Biochemist: The target is a DUF4440 domain-containing protein, with this sequence: MIDYSDFFEEVIQTHVEIEQWFAGVAPEGTLQNLLARFSPAFSMIAPATGTRVNAAGLNALFTRLGGMRPGLKITLSEMTGIDRHARGATVTYREHQIDDSGTRTDRRATVIFEKQASGALLWRHLHETFIAP

The starting binder is this nanobody: QVQLVESGGGLVQPGGSLRLSCAASGRSFSDFSMNWVRQPPGKGLEWVSGINPDGDTTTYADSVEGRFTIIRDNDKKMVYLQMTSLKTEDTAVYYCARTDPDFGIRGYEGQGTQVTVSS

Structure prediction before any mutation:
Amino acid sequence: MIDYSDFFEEVIQTHVEIEQWFAGVAPEGTLQNLLARFSPAFSMIAPATGTRVNAAGLNALFTRLGGMRPGLKITLSEMTGIDRHARGATVTYREHQIDDSGTRTDRRATVIFEKQASGALLWRHLHETFIAP
Amino acid sequence: QVQLVESGGGLVQPGGSLRLSCAASGRSFSDFSMNWVRQPPGKGLEWVSGINPDGDTTTYADSVEGRFTIIRDNDKKMVYLQMTSLKTEDTAVYYCARTDPDFGIRGYEGQGTQVTVSS
């Protein structure tokens, strides 16, 4: 009925790049591609502390964490459309992470996307919550 | 507020040894996993080693496993990195960092300490 496939693919593609970038195996230009996916007005709520992070904070975080999660593997599931309109959508998903340090996390996320006139999808807001084991 | 101060770097020949120290200030040092990260010349930061709050679980990047040992002393609020069999590719500025609960490895970083491995 309502088609969210463009937004689900954006979630997937973004996490492929995040996985590669944090694991230290990303192709040239991956950081620039990642940063370009986010609105200048982007904000997020971090999953453990509830800290609010804006676009500049996200840029600093991605730049700083390149290669800092060797062996990172990200698995996405439960992709769900919540609301879609002409200028964007809200979707949710579940994200499992594990890396070589043995750290394992599981979270649910809500993302609000803006759709530009060009058709480009920008991450506008992200709220993550860790799921207890 | 936590401050991290690294020391113990220097110039050393290949095959040599160094021991890096990280002095922490602040009252929650023993609550956090601690890490060493390094920045080689002209490259980004890379994770080297981690140790859990109790000190009984240690992890290492493949490139340093068997050569480096991470140790912590919670009473003195110290983290150490014992480096042996040093190679030229170990040349970097070394920082200690606590594990960030939201994003993985992102703690406070001090000024770092330079390690140069060169004949």

All structures and binding effects here are computational predictions, not experimental measurements.

What does F103L do?

Structural biologist: Predicted binding is greatly reduced. The nanobody's Phe103, numbered sequentially along the chain, sits in the CDR3 loop and rests against the target's Met44, Ala46 and Leu61. With leucine there, no reliable binding pose emerges. Leucine is also hydrophobic, so this patch may need the reach or flat shape of the phenyl ring. The starting design remains the current lead.

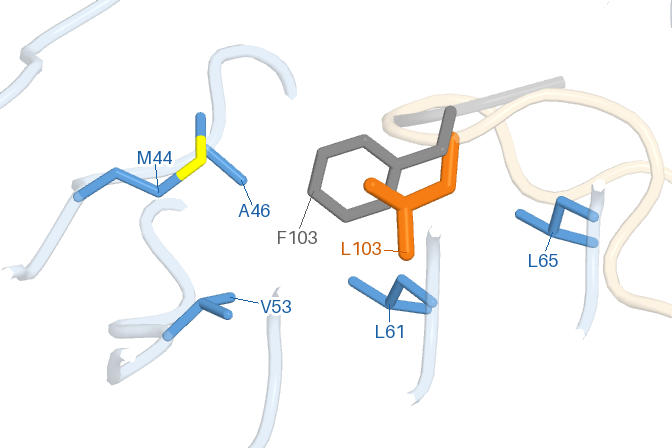
F103L is shown near target Met44, Ala46 and Leu61, with the old side chain gray, the new one orange and target residues blue. Each close-up shows one of several predicted models, with close polar atoms joined by dashes; the text counts only contacts that most of the models share.

Biochemist: What about D102L+I105F, both in CDR3?

Structural biologist: Predicted affinity falls sharply. The binder's Asp102 nestles against target Ala46, Pro47, Ala48 and Thr49, hydrogen bonding to the backbone of Ala48 and Thr49 and to the Thr49 side chain. Binder Ile105 only grazes target Leu65, Met68 and Arg69. Leucine cannot supply those hydrogen bonds, and phenylalanine adds bulk, but the mutant cannot be placed reliably and this pair alone does not separate the effects.

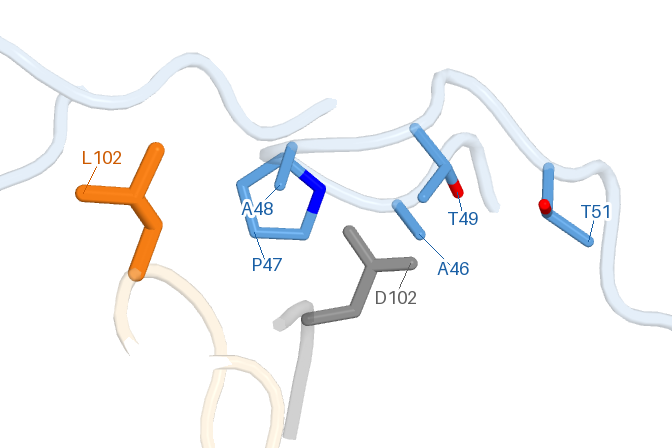
D102L is overlaid on the earlier design's pose beside target Ala46, Pro47, Ala48 and Thr49.

Biochemist: How does D102I fare?

Structural biologist: It also brings a large drop in predicted binding. Aspartate's carboxylate is well suited to accepting hydrogen bonds from the target loop's backbone amides and threonine hydroxyl. Isoleucine offers only hydrocarbon, which probably explains why no dependable pose remains.

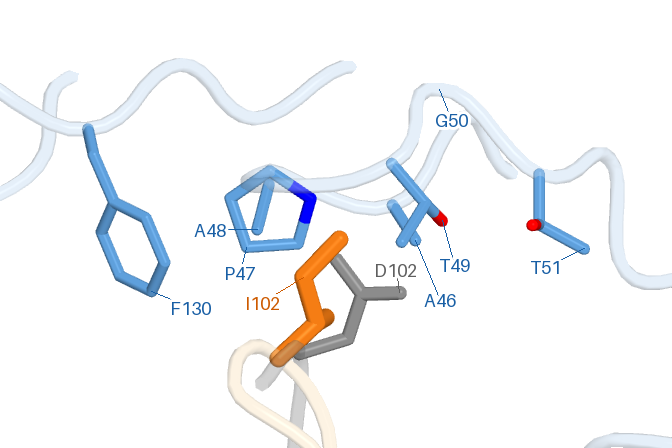
D102I is laid onto the earlier design's pose near target Ala46 through Thr51 and Phe130.

Biochemist: And G107Y, farther along CDR3?

Structural biologist: Predicted binding is reduced. Binder Gly107 hardly reaches target Arg64, whereas the tyrosine lies against it, and binder Ile105 now meets that arginine too. Elsewhere, however, the nanobody's framework loses contacts: Val37 with target Met68, and Trp47 with target Pro70. My inference is that accommodating the ring shifts the binder, costing more than the new contacts return.

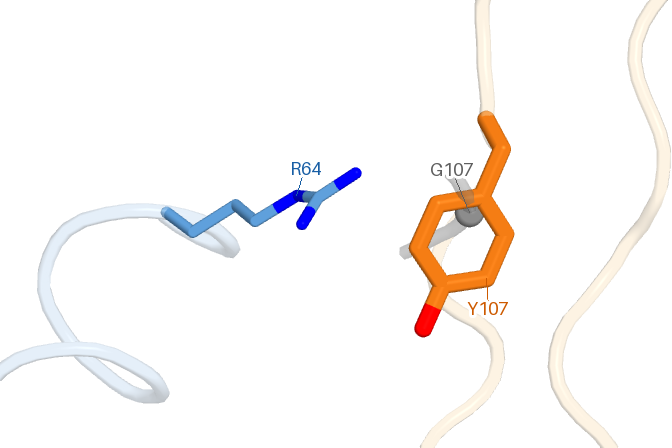
G107Y is shown with target Arg64.

Biochemist: What happens with T59N+F103L?

Structural biologist: Predicted affinity falls a long way. Binder Thr59, at the end of CDR2, normally touches target Ser101, while Phe103 covers the target's hydrophobic patch. The mutant's contacts are too uncertain to describe. F103L alone already causes a large loss, so this says little about asparagine at 59.

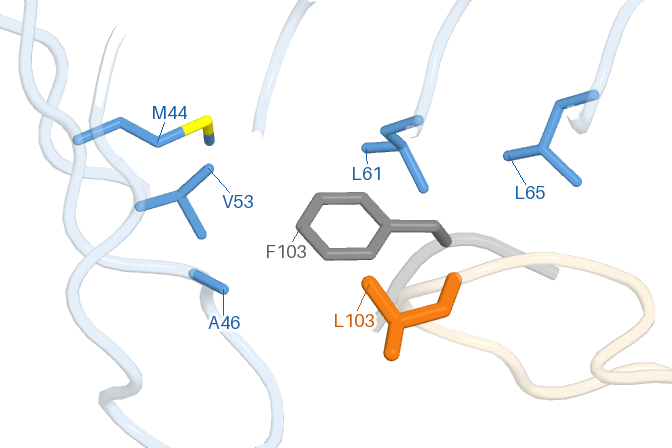
F103L is shown among target Met44, Ala46, Val53, Leu61 and Leu65.

Biochemist: D102E keeps the negative charge. What is the result?

Structural biologist: Predicted binding is strongly reduced, with no convincing pose. Glutamate carries the same carboxylate on a chain one carbon longer. That suggests the hydrogen bonds to target Ala48 and Thr49 depend on exactly where the group sits, and that charge alone is insufficient.

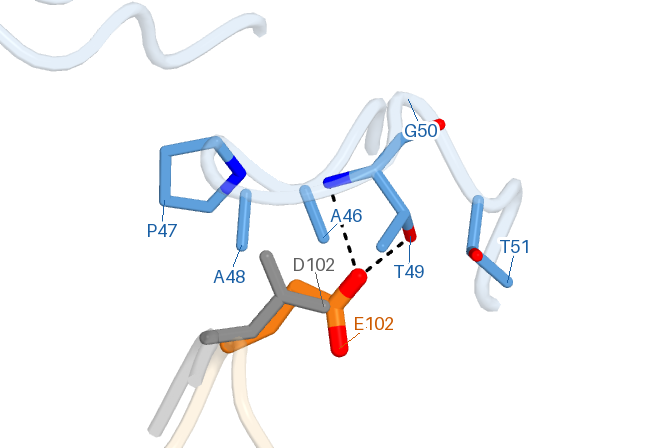
D102E is shown beside target Ala46 through Thr51.

Biochemist: What if the side chain is removed, with D102G?

Structural biologist: Predicted affinity falls steeply. Glycine has nothing to replace the aspartate's packing and side-chain hydrogen bonds along target Ala46 to Thr49, and it may also loosen CDR3. The nanobody has no well-defined position on the target.

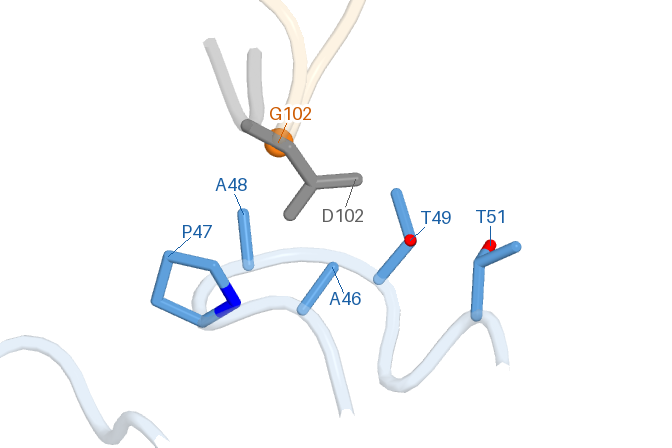
D102G is superimposed on the earlier design's pose near target Ala46, Pro47, Ala48 and Thr49.

Biochemist: And D102L by itself?

Structural biologist: Predicted binding is again greatly reduced, and the pose is uncertain. Leucine branches at the same point as aspartate, so a roughly similar shape seems inadequate without oxygens to engage the target loop. This substitution is enough to account for a large loss in D102L+I105F, leaving the effect of I105F unknown.

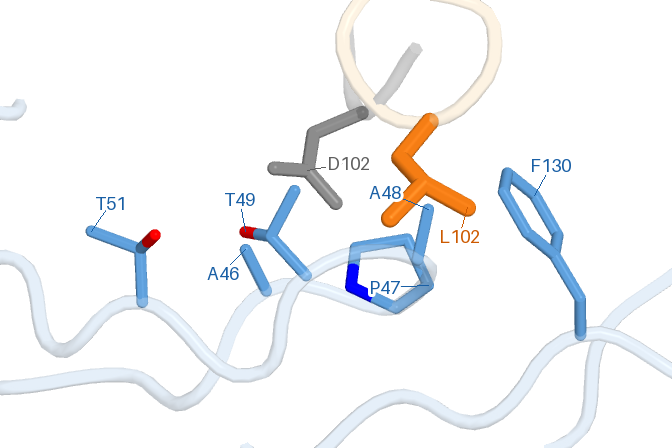
D102L is overlaid on the earlier design's pose with target Ala46 through Thr49, Thr51 and Phe130.

Biochemist: How about S28G+P101E?

Structural biologist: That pair lowers predicted affinity severely. Binder Ser28, in CDR1, has no consistent target contact, and Pro101 only brushes target Ala48, Thr49 and Phe130. These contacts do not explain why the mutant lacks a reliable pose. Proline might hold the neighbouring Asp102 in position, but neither substitution appears alone.

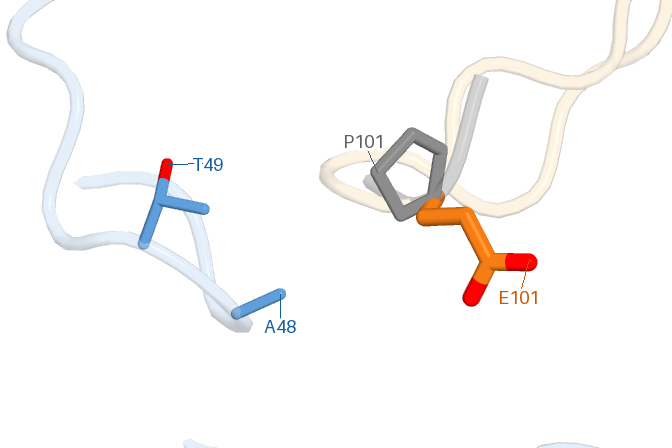
P101E is shown with target Ala48 and Thr49.

Biochemist: What comes of D102L+F103D?

Structural biologist: Predicted binding is far weaker. The pair removes the carboxylate facing target Ala48 and Thr49 and introduces one where the binder's ring meets target Met44, Ala46 and Leu61. No new contacts can be trusted, but both look like chemical mismatches: hydrocarbon beside hydrogen-bond donors, and charge beside a nonpolar surface.

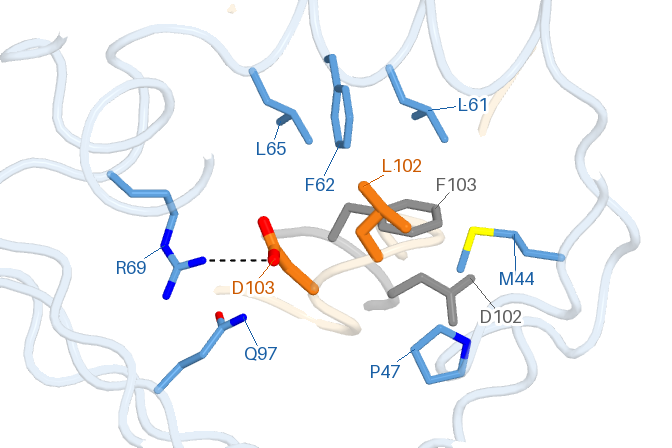
D102L+F103D is shown with target residues including Met44, Pro47, Leu61 and Arg69.

Biochemist: Serine is small and polar. What does D102S give?

Structural biologist: A large fall in predicted affinity, with no settled pose. Serine can hydrogen bond, but its short, neutral side chain probably cannot reproduce the way aspartate engages both the backbone and the hydroxyl of the target's Ala48–Thr49 segment.

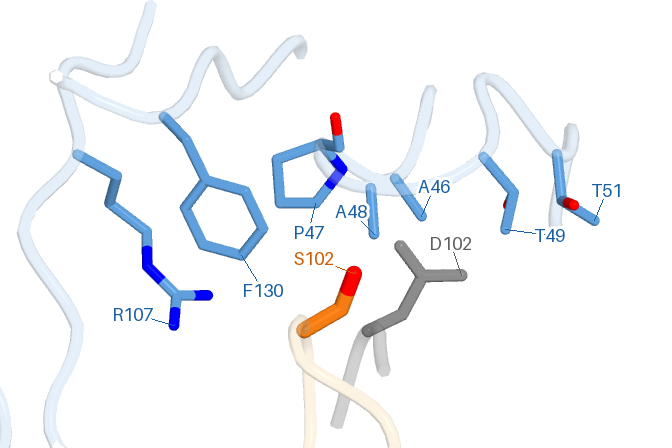
D102S is shown near target Ala46 through Thr49, Arg107 and Phe130.

Biochemist: And T59N+D102V?

Structural biologist: Predicted binding is heavily reduced. The substitutions alter the binder's contact points with target Ser101 and with Ala46 to Thr49, and the resulting complex is poorly defined. Valine's nonpolar side chain is the likely problem, given the other results at 102, though T59N could contribute.

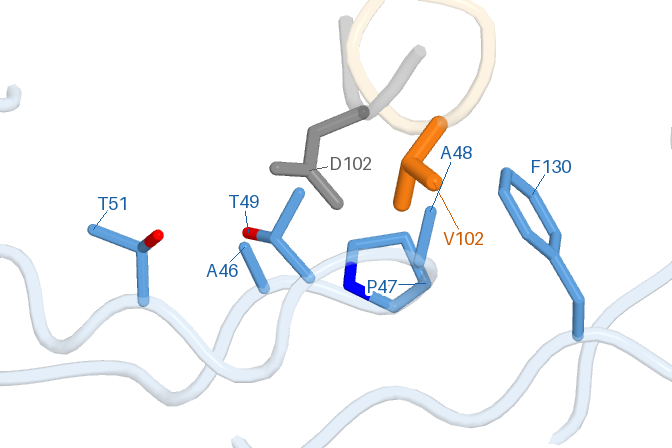
D102V is laid onto the earlier design's pose beside target Ala46 through Thr49.

Biochemist: What do the larger aromatics of P101F+F103W do?

Structural biologist: Predicted affinity falls sharply. Binder Pro101 lightly contacts target Ala48, Thr49 and Phe130, and Phe103 fits against target Met44, Ala46 and Leu61. The mutant has no credible bound arrangement. Tryptophan may be too large for that patch, or losing proline may reshape CDR3; the pair cannot distinguish these possibilities.

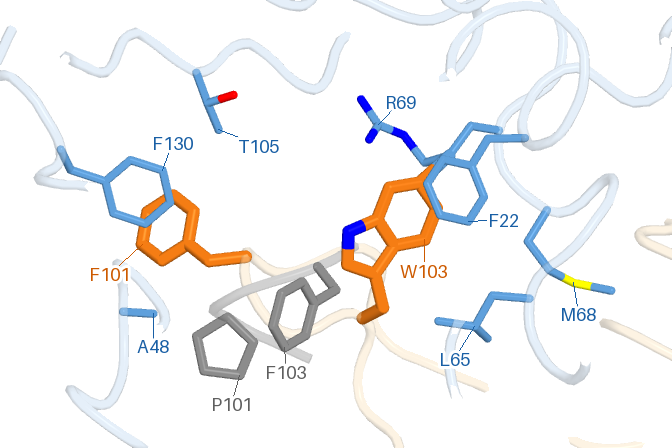
P101F+F103W is shown with target residues including Phe22, Ala48, Met68 and Phe130.

Biochemist: How does D102K+Y108W compare with the current lead?

Structural biologist: Its predicted binding is much reduced. Lysine puts a long, positive side chain where aspartate accepts hydrogen bonds from target Ala48 and Thr49. Binder Tyr108 only skims target Arg64, so I suspect the lysine, but without a trustworthy pose or separate mutants I cannot assign the loss.

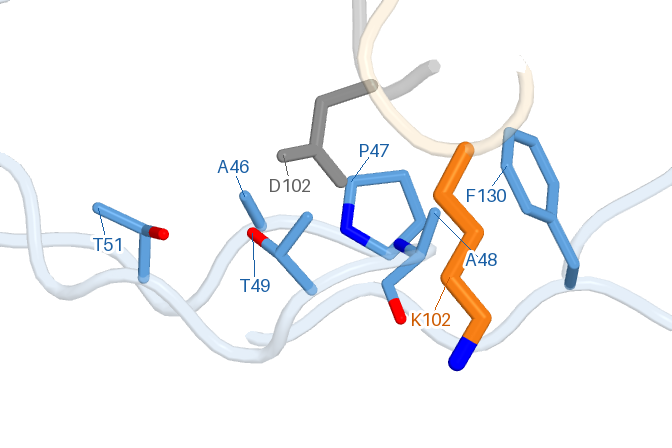
D102K is overlaid on the earlier design's pose near target Ala46 through Thr49 and Phe130.

Biochemist: What about D102E+G104P?

Structural biologist: Predicted affinity falls greatly. Binder Gly104 makes only glancing contact with target Arg69, and proline would restrict the backbone there. The mutant's placement is unresolved. Since D102E alone causes a large loss, presumably by disturbing the bonds to target Ala48 and Thr49, the proline's effect is hidden. The current lead is still the starting design.

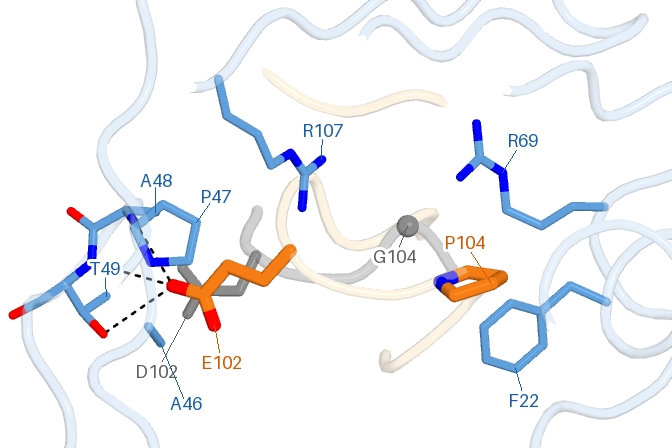
D102E+G104P is shown with target residues including Ala46 through Thr49 and Arg69.

Biochemist: What does R106P do?

Structural biologist: Predicted binding is improved. The binder's Arg106, in CDR3, lies close to the target's Arg64, bringing positive charges together. Proline removes that charge and settles against target Met68, while binder Ile105 gains closer contact with target Arg69. Relief of repulsion, added nonpolar contact and a stiffer loop could all contribute. This mutant becomes the current lead.

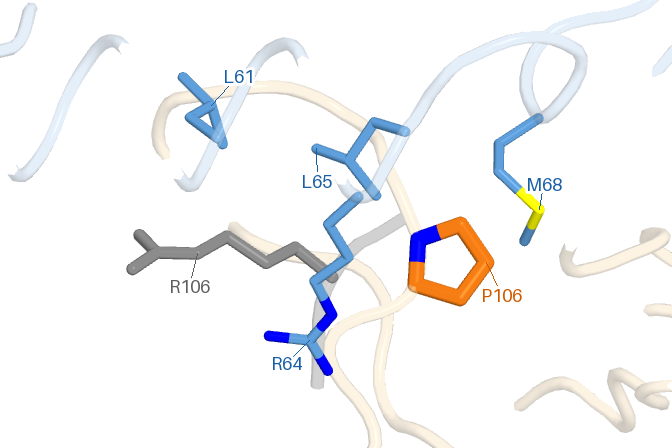
R106P is shown with target Leu61, Arg64, Leu65 and Met68.

Biochemist: On that background, what is the effect of T59Y+G107Q?

Structural biologist: Predicted affinity rises. Where binder Thr59 meets only target Ser101, the larger tyrosine spans Ser101 and Gly102, plausibly because a flat ring suits the exposed backbone around a glycine. Binder position 107 stays peripheral, exchanging a faint contact with target Arg64 for faint ones with Leu61 and Leu65. The backbones of binder Phe103 and Gly104 also gain hydrogen bonds to target Arg69, suggesting that CDR3 seats differently. Neither substitution can take the credit alone, and both join R106P in the current lead.

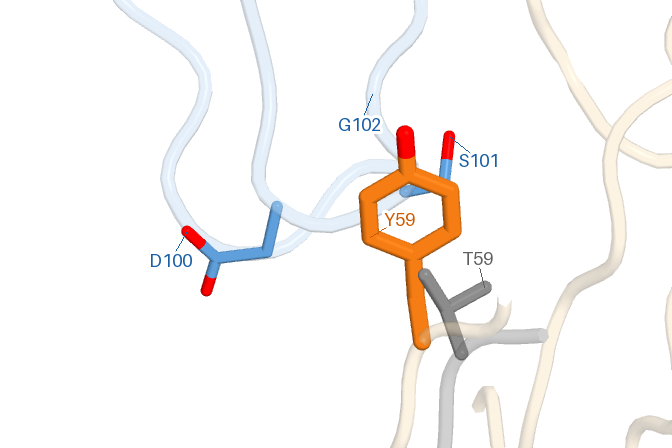
T59Y is shown beside target Asp100, Ser101 and Gly102.

Biochemist: And adding G104P to that design?

Structural biologist: Predicted binding is reduced. Proline retains the backbone hydrogen bond that binder Gly104 makes to target Arg69 and adds contact with target Thr103 and Thr105. Binder Phe103 gains packing against target Ala46 and Val53, and the backbone of binder Tyr108 bonds to target Arg64. However, Phe103 loses its backbone hydrogen bond to Arg69. That loss, or strain from replacing a flexible glycine, may outweigh the gains, though the contacts alone do not settle it. The substitution is not kept.

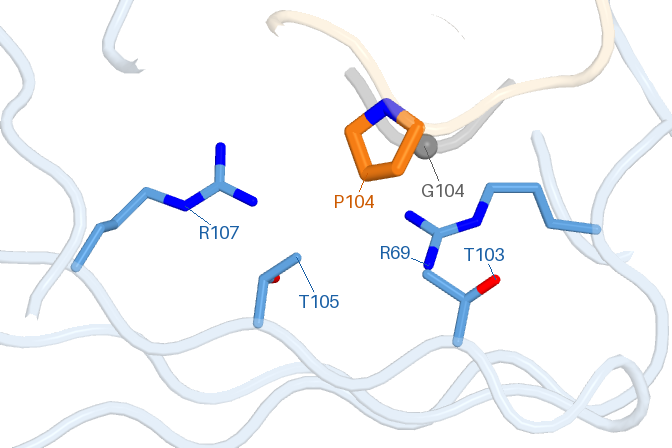
G104P is shown with target Arg69, Thr103, Thr105 and Arg107.

Biochemist: Which design is best overall?

Structural biologist: The one carrying T59Y+R106P+G107Q. Its predicted binding is greatly improved over the start, with moderate confidence in the modelled interface. Its sequence is: QVQLVESGGGLVQPGGSLRLSCAASGRSFSDFSMNWVRQPPGKGLEWVSGINPDGDTTYYADSVEGRFTIIRDNDKKMVYLQMTSLKTEDTAVYYCARTDPDFGIPQYEGQGTQVTVSS

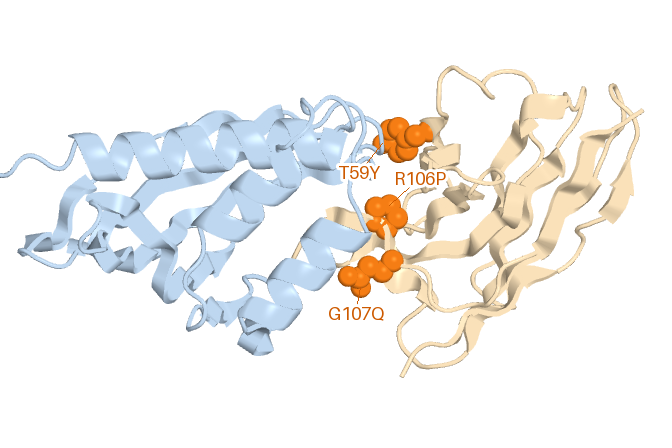
The whole final complex is shown with the target pale blue, the binder pale orange and the T59Y+R106P+G107Q side chains as orange spheres.

Biochemist: So what does this target want from a binder?

Structural biologist: The predictions favor a CDR3 with a short carboxylate next to a phenyl ring. Binder Asp102 hydrogen bonds to the target's Ala48–Thr49 loop, and Phe103 covers target Met44 and Leu61. Every mutant that changes either has much lower predicted affinity, even the conservative D102E and F103L.

Beyond that pair, the favored design keeps glycine at 104, with the backbones of 103 and 104 bonded to target Arg69. Nonpolar side chains follow: binder Ile105 against target Phe22, Leu61, Leu65 and Arg69, and Pro106 against target Met68. The framework extends the interface, with Val37 and Leu45 on target Met68 and Trp47 on target Pro70 and Ser101. Tyrosine at binder position 59, reaching target Ser101 and Gly102, is favored together with glutamine at 107.

The predictions argue against a positive charge at binder position 106, near target Arg64, and against tyrosine at 107 or proline at 104. Those last two add contacts yet lower predicted affinity, so a new contact needs to be weighed against what it displaces.